Mutating an antibody Fv against a YlbF family regulator

A tyrosine on a helix, flanked by lysines and glutamates, marked the site that this antibody Fv faced on a bacterial YlbF family regulator. A loop glutamine and a second helical stretch completed the surface.

Target sequence: MSDSEMKEAIKEFADKIMASDTYKEYLYQREKIKKQPELYDKVNEFRQRNFELQNETDGEDLFDRMDAFEKEYEKFRENPLVDDFLRAELSFCRLMQEVDLLLAQAIDFEL

Starting Fv: VH: QVQLVQSGAEVKKPGASVKVSCKAFGYTFTDYNIHWVRQAPGQGLEWVGWINGYNGETNYAQKFQGRVTMTRDTSISTAYMELSRLRSDDTAVYYCARERYPRGGLGIWGQGTMVTVSS VL: DIQMTQSPSSVSASVGDRVTIACRASESIGFFLNWYQQRPGKAPQLLIYAADSLQSGVPSRFSGSGSGTDFTLTINSLQPEDFATYYCQQDLGDPSTFGGGTKLEIK

Modelled complex:
Amino acid sequence: MSDSEMKEAIKEFADKIMASDTYKEYLYQREKIKKQPELYDKVNEFRQRNFELQNETDGEDLFDRMDAFEKEYEKFRENPLVDDFLRAELSFCRLMQEVDLLLAQAIDFEL
Amino acid sequence: QVQLVQSGAEVKKPGASVKVSCKAFGYTFTDYNIHWVRQAPGQGLEWVGWINGYNGETNYAQKFQGRVTMTRDTSISTAYMELSRLRSDDTAVYYCARERYPRGGLGIWGQGTMVTVSS
Amino acid sequence: DIQMTQSPSSVSASVGDRVTIACRASESIGFFLNWYQQRPGKAPQLLIYAADSLQSGVPSRFSGSGSGTDFTLTINSLQPEDFATYYCQQDLGDPSTFGGGTKLEIK
């Protein structure tokens, strides 16, 4: 298969992902929340804080800080615009995980 | 049944202000944005802006910036649009509309409010 | 602002005809395109959202297609109740904008 043929096949596959309801809902909610940039910035801030907490392995007060974070995050999600975006994003992430799995299985590549 | 019911027709003089109301029924008002769209007689549709039902944040078309104010009262599930310094070319039917869930378009429309600006 | 251009501005057709209405955006809007029907003296009603998705309760004779800048609304087997004006709307950009409308007259 030529390099050009592979690139065309990948583009066709991506087009099918972009035609899915899951992708369209994700993109719609993403563009909608970006029109309130303060909320979108807060979503990204919560993601960074969660990443940092998940990668810590030390300290007894880590669980207290994680519990406090979770409570703050749940309050933030009470805004329906935030909750709608995060749910749509989760669904799209799950779709992409399934795609990755199916591709690996189809080519007999162990992940 | 989900519906939006608007206040009645208004006749105003140039320079005055008008405040149109839009009362929501049959859904949780705070879960959705409310959009305002106007239509001059014999003309097409023109987007004015939206208000977030949950937190009251607004987004206005630049053409209306400084003249339009959108508010809401969550206790009575009502959105408002106030347009100030009225001109004769503000004569139009003003619609409120609710966004479709989960995505795409304005799925629920009010019946419209005719605002006539004349000397 | 993203300009939306509809064509034709009006069309006459007979019951049973297939009618196609075009909408063009001045820049790519992906699939962020909606279609509305407005009967005389009534509020607009959503027909198609996200370029090609049929709103609940809309007859299957209506369909939408396109992406990017060029979109079409198609009415298969035109019915008398389809006499109306049709508008496209993009909701990607800020502000959102509508096309100028296409008036459908039934012979």

All structures and binding effects here were predicted by computation, and none was measured in an experiment. Binder residues are labelled HC for the heavy chain or LC for the light chain, and numbered sequentially along each chain, not by an antibody scheme.

In the starting model, CDR-H2 lay against target Gln36 and Glu78 through Pro80, while CDR-H3 and the light chain lined the helix bearing that tyrosine, target Tyr28. Each variant was made from the running best and compared with it.

1. LC Phe31 to Ala ranked worse than the starting design. This CDR-L1 ring had rested against target Tyr23, Lys24 and Leu27. The variant could not be placed reliably on the target, but a lone methyl group probably left most of that patch uncovered.

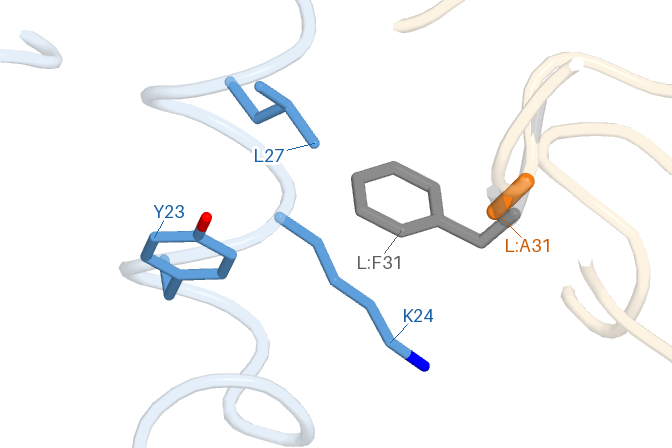
LC Phe31 to Ala beside target Tyr23, Lys24 and Leu27, with the old side chain gray, the new one orange and the target's residues blue. The close-ups each come from a single predicted structure, whose polar contacts are dashed; only those that persist from model to model count as bonds in the text.

2. HC Tyr54 to Thr was predicted to diminish binding. From CDR-H2, the tyrosine had lain across target Glu78, Asn79 and Pro80. No dependable model showed the threonine's contacts, though aromatic rings pack well against proline, and losing that flat face was a plausible cost.

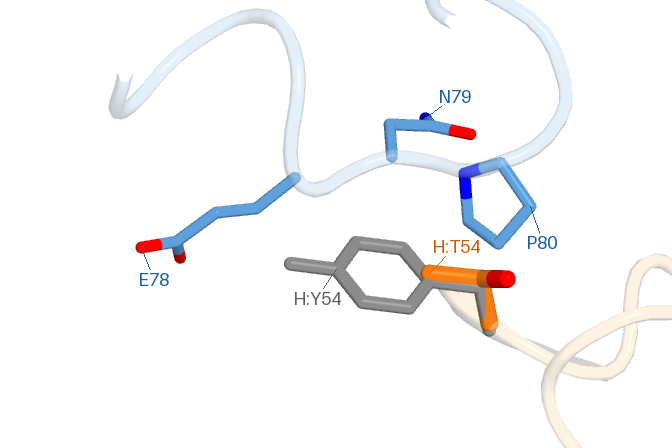
HC Tyr54 to Thr, laid onto the earlier design's pose, with target Glu78, Asn79 and Pro80.

3. With HC Trp50 to Gln, the Fv was predicted to bind more weakly. The CDR-H2 tryptophan had pressed against target Gln36. Two glutamines can hydrogen bond, but the new complex was too uncertain to show such a pairing, and a flexible amide may have been a poor substitute for the broad indole.

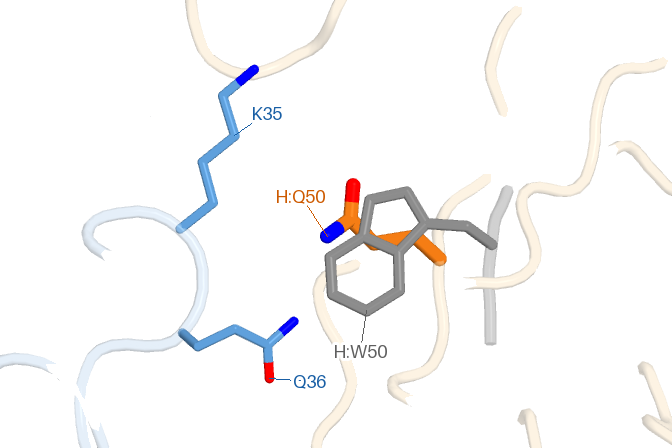
HC Trp50 to Gln near target Lys35 and Gln36.

4. HC Tyr101 to Trp was inferior by the score. In CDR-H3, the tyrosine had formed a hydrogen bond with target Arg87. Tryptophan is bulkier and lacks a hydroxyl to accept such a bond, and either difference could have mattered, although its position remained unresolved.

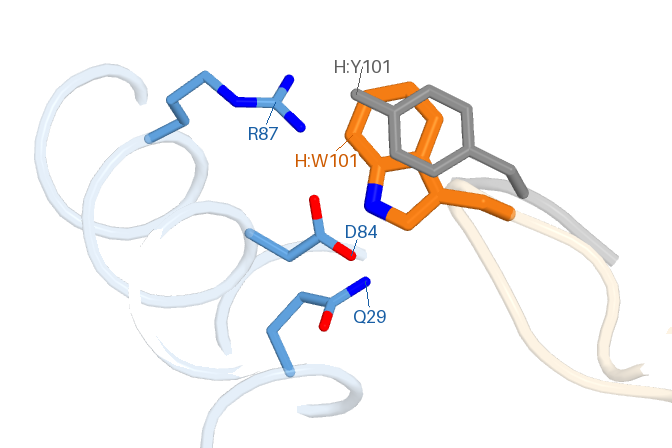
HC Tyr101 to Trp with target Gln29, Asp84 and Arg87.

5. HC Tyr54 to Asn ranked worse. The ring that had covered target Glu78, Asn79 and Pro80 gave way to a short amide, and no trustworthy arrangement emerged. As with threonine, a polar group alone seemed unable to replace the tyrosine.

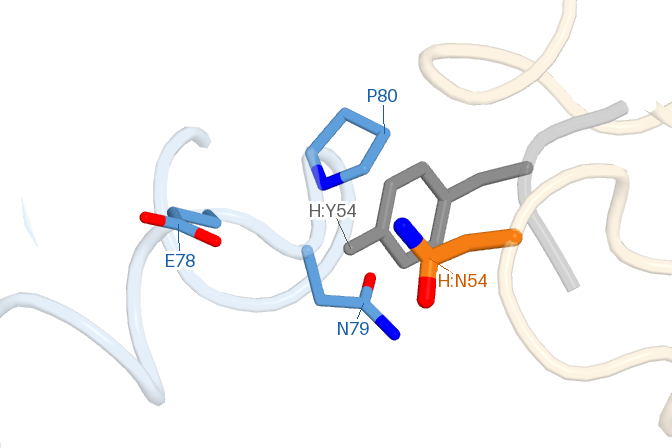
HC Tyr54 to Asn beside target Glu78, Asn79 and Pro80.

6. Together, HC Thr30 to Met, HC Tyr101 to Lys and HC Gly104 to Met were predicted to diminish binding. The CDR-H1 threonine had grazed target Pro80, the tyrosine had bonded to target Arg87, and the CDR-H3 glycine had skimmed target Tyr28. Lost bonding or added bulk might have hurt, but without a reliable structure the three mutations could not be told apart.

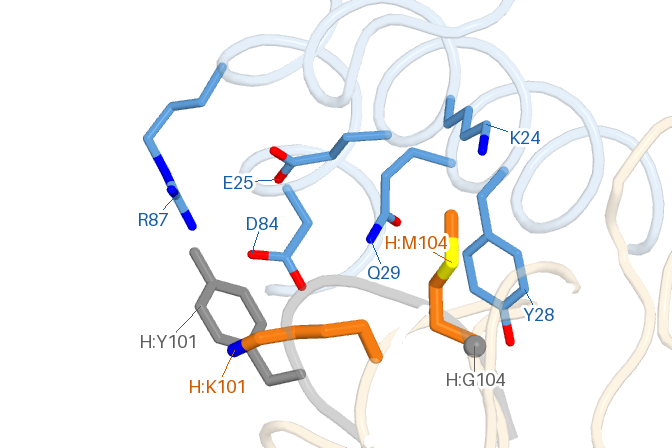
HC Tyr101 to Lys and HC Gly104 to Met, overlaid on the earlier pose, with target Lys24, Glu25, Tyr28, Gln29, Asp84 and Arg87.

7. LC Ala50 to Glu gave a variant predicted to bind more weakly. The CDR-L2 alanine had just reached target Lys24, which already formed a salt bridge with LC Asp52. The glutamate's placement was uncertain, but a second, larger acid may have crowded that pair.

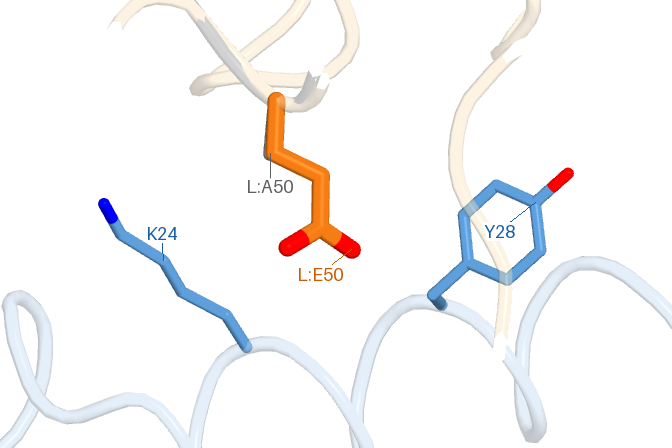
LC Ala50 to Glu, superimposed on the earlier pose, near target Lys24 and Tyr28.

8. By the score, LC Phe31 to Val was inferior. Valine kept the position hydrophobic, yet yielded no credible model of contact with target Tyr23, Lys24 and Leu27. Taken with alanine, this suggested that the phenylalanine's reach and shape mattered.

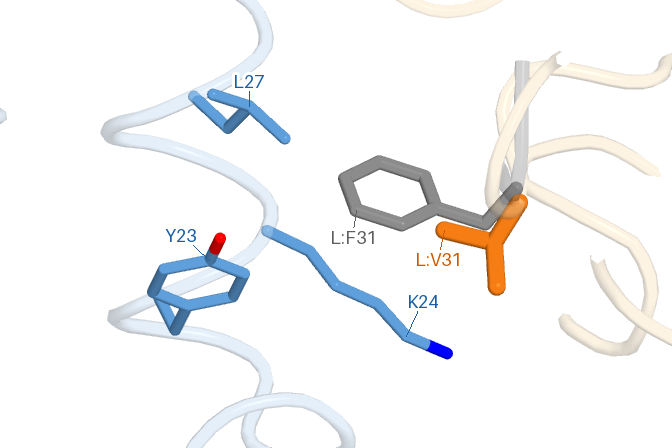
LC Phe31 to Val, laid onto the earlier pose, with target Tyr23, Lys24 and Leu27.

9. HC Tyr54 to Leu was predicted to diminish binding. Leucine offered a sizeable nonpolar replacement for the ring on target Glu78, Asn79 and Pro80, but the complex was poorly defined. Polar and aliphatic substitutes had now both fallen short, pointing to a preference for the aromatic side chain.

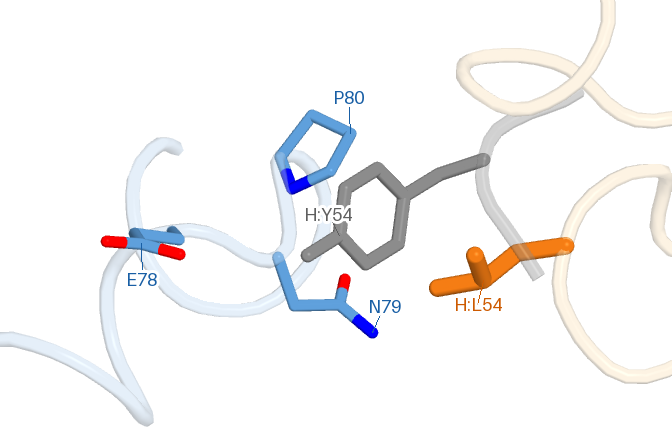
HC Tyr54 to Leu next to target Glu78, Asn79 and Pro80.

10. The variant carrying HC Glu99 to Ser ranked worse. This CDR-H3 glutamate had made a salt bridge with target Lys32. Serine is short and neutral, so loss of the charge pair was the likely cause, though its own contacts could not be established.

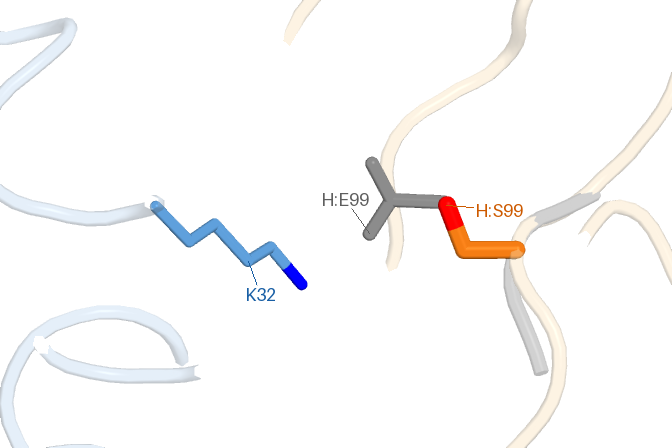
HC Glu99 to Ser, overlaid on the earlier pose, with target Lys32.

11. Combining HC Tyr54 to Leu, LC Leu92 to Asp and LC Gly93 to Lys was inferior by the score. In CDR-L3, the leucine had leaned on target Glu31 and the glycine had brushed target Lys35, so both replacements risked bringing like charges together. However, the model was unreliable, and the heavy chain mutation had already ranked worse alone, leaving the light chain's share unknown.

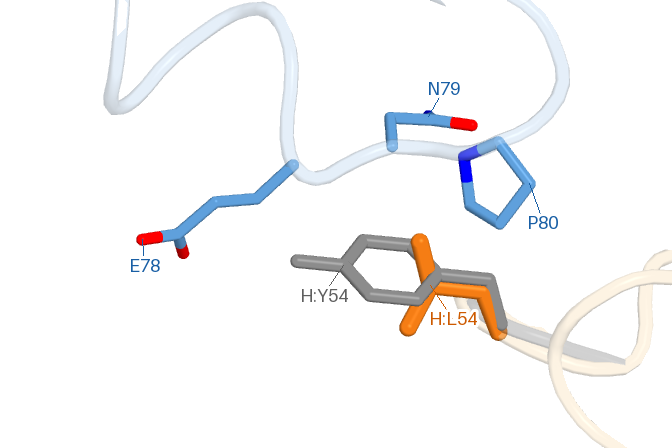
HC Tyr54 to Leu, with the variant laid onto the earlier pose, beside target Glu78, Asn79 and Pro80.

12. After HC Trp50 to His, the Fv was predicted to bind more weakly. Histidine retained a ring where tryptophan had met target Gln36, but no convincing placement followed. Like glutamine, it probably offered too little surface.

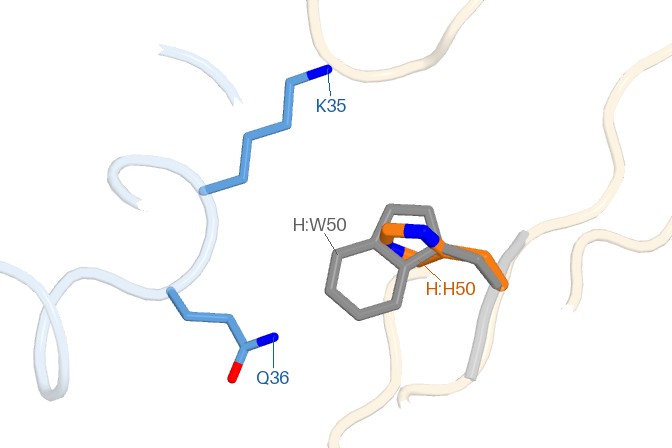
HC Trp50 to His, superimposed on the earlier pose, with target Lys35 and Gln36.

13. HC Gly104 to Asn ranked worse. Glycine had made only glancing contact with target Tyr28, and the asparagine could not be located with confidence, so contacts did little to explain the result. CDR-H3 may have needed the free space or backbone flexibility that glycine allows.

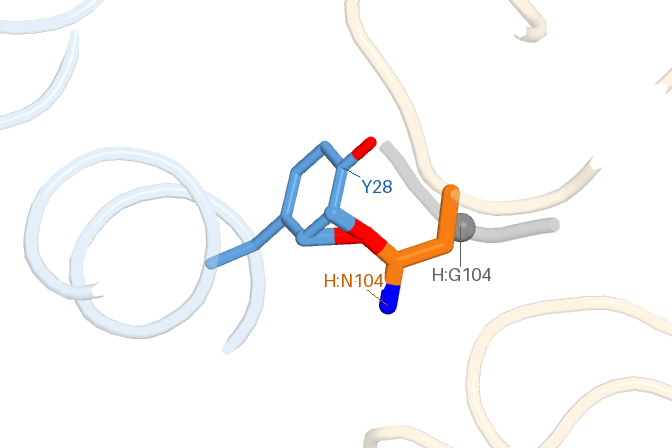
HC Gly104 to Asn near target Tyr28.

14. HC Asp31 to Ile, HC Arg103 to Trp and HC Gly104 to Val were jointly predicted to diminish binding. The CDR-H3 arginine had paired with target Asp21 and lain along target Lys24, Glu25 and Tyr28, while the aspartate and glycine had only grazed target Pro80 and Tyr28, respectively. Removing the salt bridge or the glycine could have been costly, but the uncertain structure singled out neither. The starting design remained the running best.

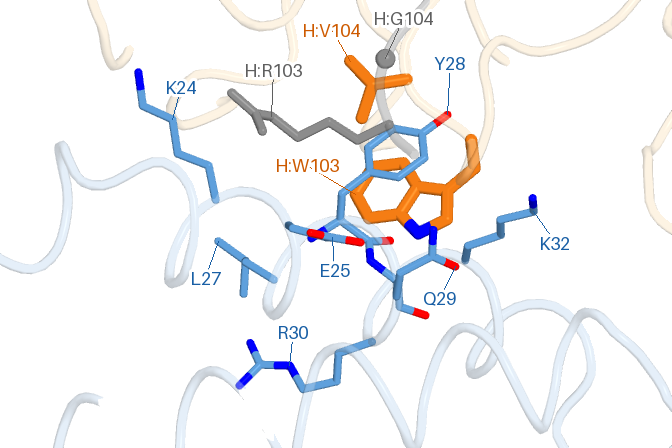
HC Arg103 to Trp and HC Gly104 to Val, overlaid on the earlier pose, with target residues including Lys24, Glu25, Tyr28 and Lys32.

15. HC Asn55 to Asp was predicted to boost binding and was carried forward. The CDR-H2 asparagine had lightly touched target Gln36, Leu39 and Asn79, whereas aspartate hydrogen bonded to that glutamine. A carboxylate is a strong acceptor for an amide's hydrogens, which may explain the gain. Elsewhere, HC Asn52 also bonded to target Gln36, and target Lys35 gained a backbone hydrogen bond with LC Leu92 and packing from LC Asp94, suggesting that the Fv had settled more closely.

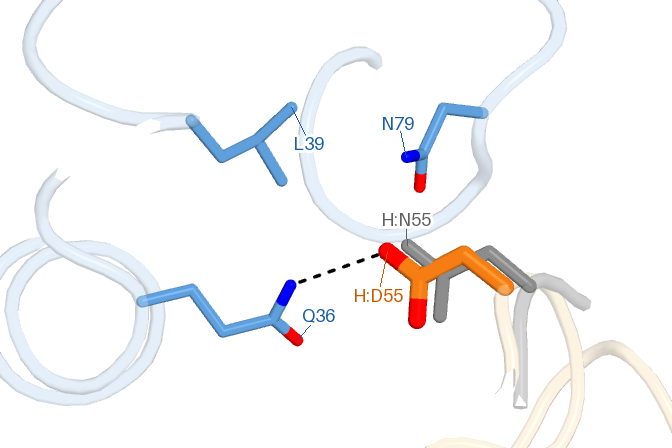
HC Asn55 to Asp with target Gln36, Leu39 and Asn79.

16. HC Arg103 to His ranked about level with the new running best and was not kept. Arginine had formed a salt bridge with target Asp21 and rested on target Lys24 and Tyr28, while histidine sat against target Glu25 and Tyr28. LC Asp94 also lost its packing against target Lys35. The salt bridge therefore appeared dispensable here, perhaps because the ring's packing compensated.

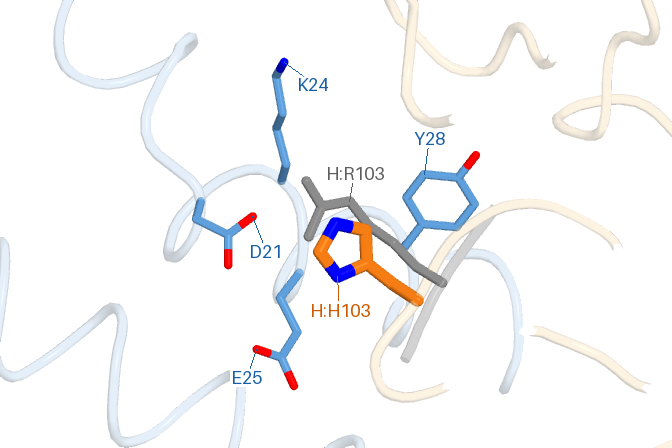
HC Arg103 to His among target Asp21, Lys24, Glu25 and Tyr28.

17. With HC Glu57 to Tyr, the Fv was predicted to bind far more tightly and became the running best. Both the old and new CDR-H2 side chains lay against target Gln36, but a ring plausibly gave its amide a broader surface. The mutation also removed a negative charge near HC Asp55, and LC Asp94 gained a salt bridge with target Lys35. These modest contact changes only partly explained so large a gain.

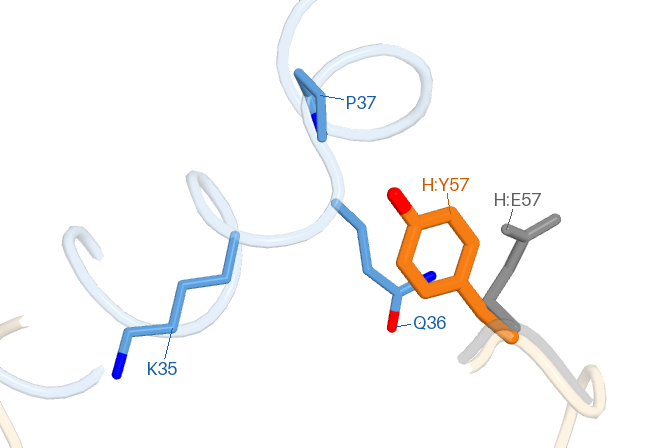
HC Glu57 to Tyr beside target Lys35, Gln36 and Pro37.

18. The combination of HC Tyr101 to Arg, HC Pro102 to Ser and LC Gly93 to Glu was superior by the score and was kept. In the running best, the tyrosine had only skimmed target Asp84 and Arg87, whereas arginine made a salt bridge with that aspartate and a backbone hydrogen bond with target Gln29. Serine hydrogen bonded to target Glu25, replacing proline's packing there and its backbone bond with target Gln29. The new glutamate, like the glycine, hardly reached target Lys35. Nearby, HC Glu99 and HC Arg100 gained hydrogen bonds with target Tyr28, the latter through backbone, and HC Arg103 traded packing on target Tyr28 for target Asp21. A closer polar match along CDR-H3 seemed likely, but no single mutation could be credited.

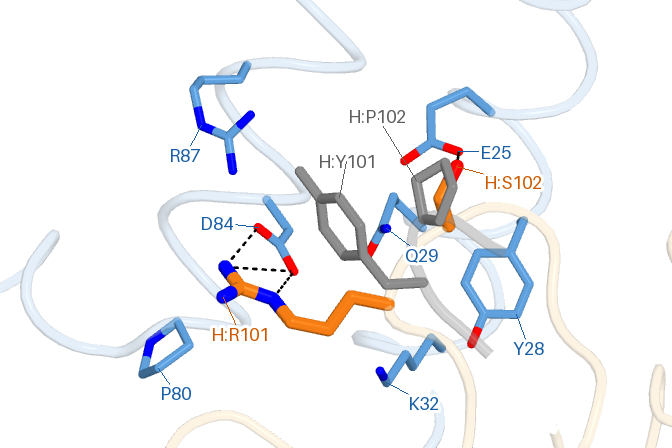
HC Tyr101 to Arg and HC Pro102 to Ser with target residues including Glu25, Tyr28, Gln29, Asp84 and Arg87.

Variant 18 was the best overall, ranking far better than the start with a confidently predicted interface. It carried HC Asn55 to Asp, HC Glu57 to Tyr, HC Tyr101 to Arg, HC Pro102 to Ser and LC Gly93 to Glu.

Final Fv: VH: QVQLVQSGAEVKKPGASVKVSCKAFGYTFTDYNIHWVRQAPGQGLEWVGWINGYDGYTNYAQKFQGRVTMTRDTSISTAYMELSRLRSDDTAVYYCARERRSRGGLGIWGQGTMVTVSS VL: DIQMTQSPSSVSASVGDRVTIACRASESIGFFLNWYQQRPGKAPQLLIYAADSLQSGVPSRFSGSGSGTDFTLTINSLQPEDFATYYCQQDLEDPSTFGGGTKLEIK

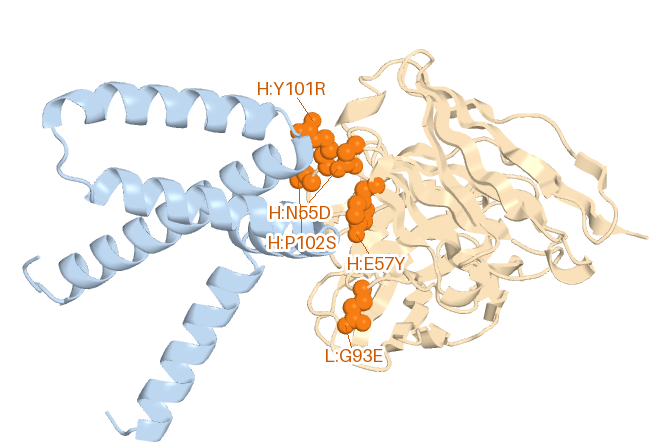
The whole final complex, with the target pale blue, the binder pale orange and side chains that differ from the start as orange spheres.

Against this target, the predictions favored surrounding target Gln36 with rings and hydrogen bonding partners: HC Trp50 and HC Tyr57 for packing, HC Asn52 and HC Asp55 for bonding. They also favored aromatic cover at both ends of the site, with HC Tyr54 over target Glu78 through Pro80 and LC Phe31 over target Lys24 and Leu27.

The preferred design met the target's lysines with acids, pairing HC Glu99 with target Lys32, LC Asp52 with target Lys24 and LC Asp94 with target Lys35, though only the first was tested by mutation. HC Arg101 and HC Ser102 suited target Asp84 and Glu25 as part of a combined change, and HC position 103 accepted arginine or histidine. The predictions argued against shrinking the tested aromatic side chains at HC 50, HC 54 and LC 31, removing the acid at HC 99, placing tryptophan at HC 101 or glutamate at LC 50, and replacing HC Gly104 with a larger residue.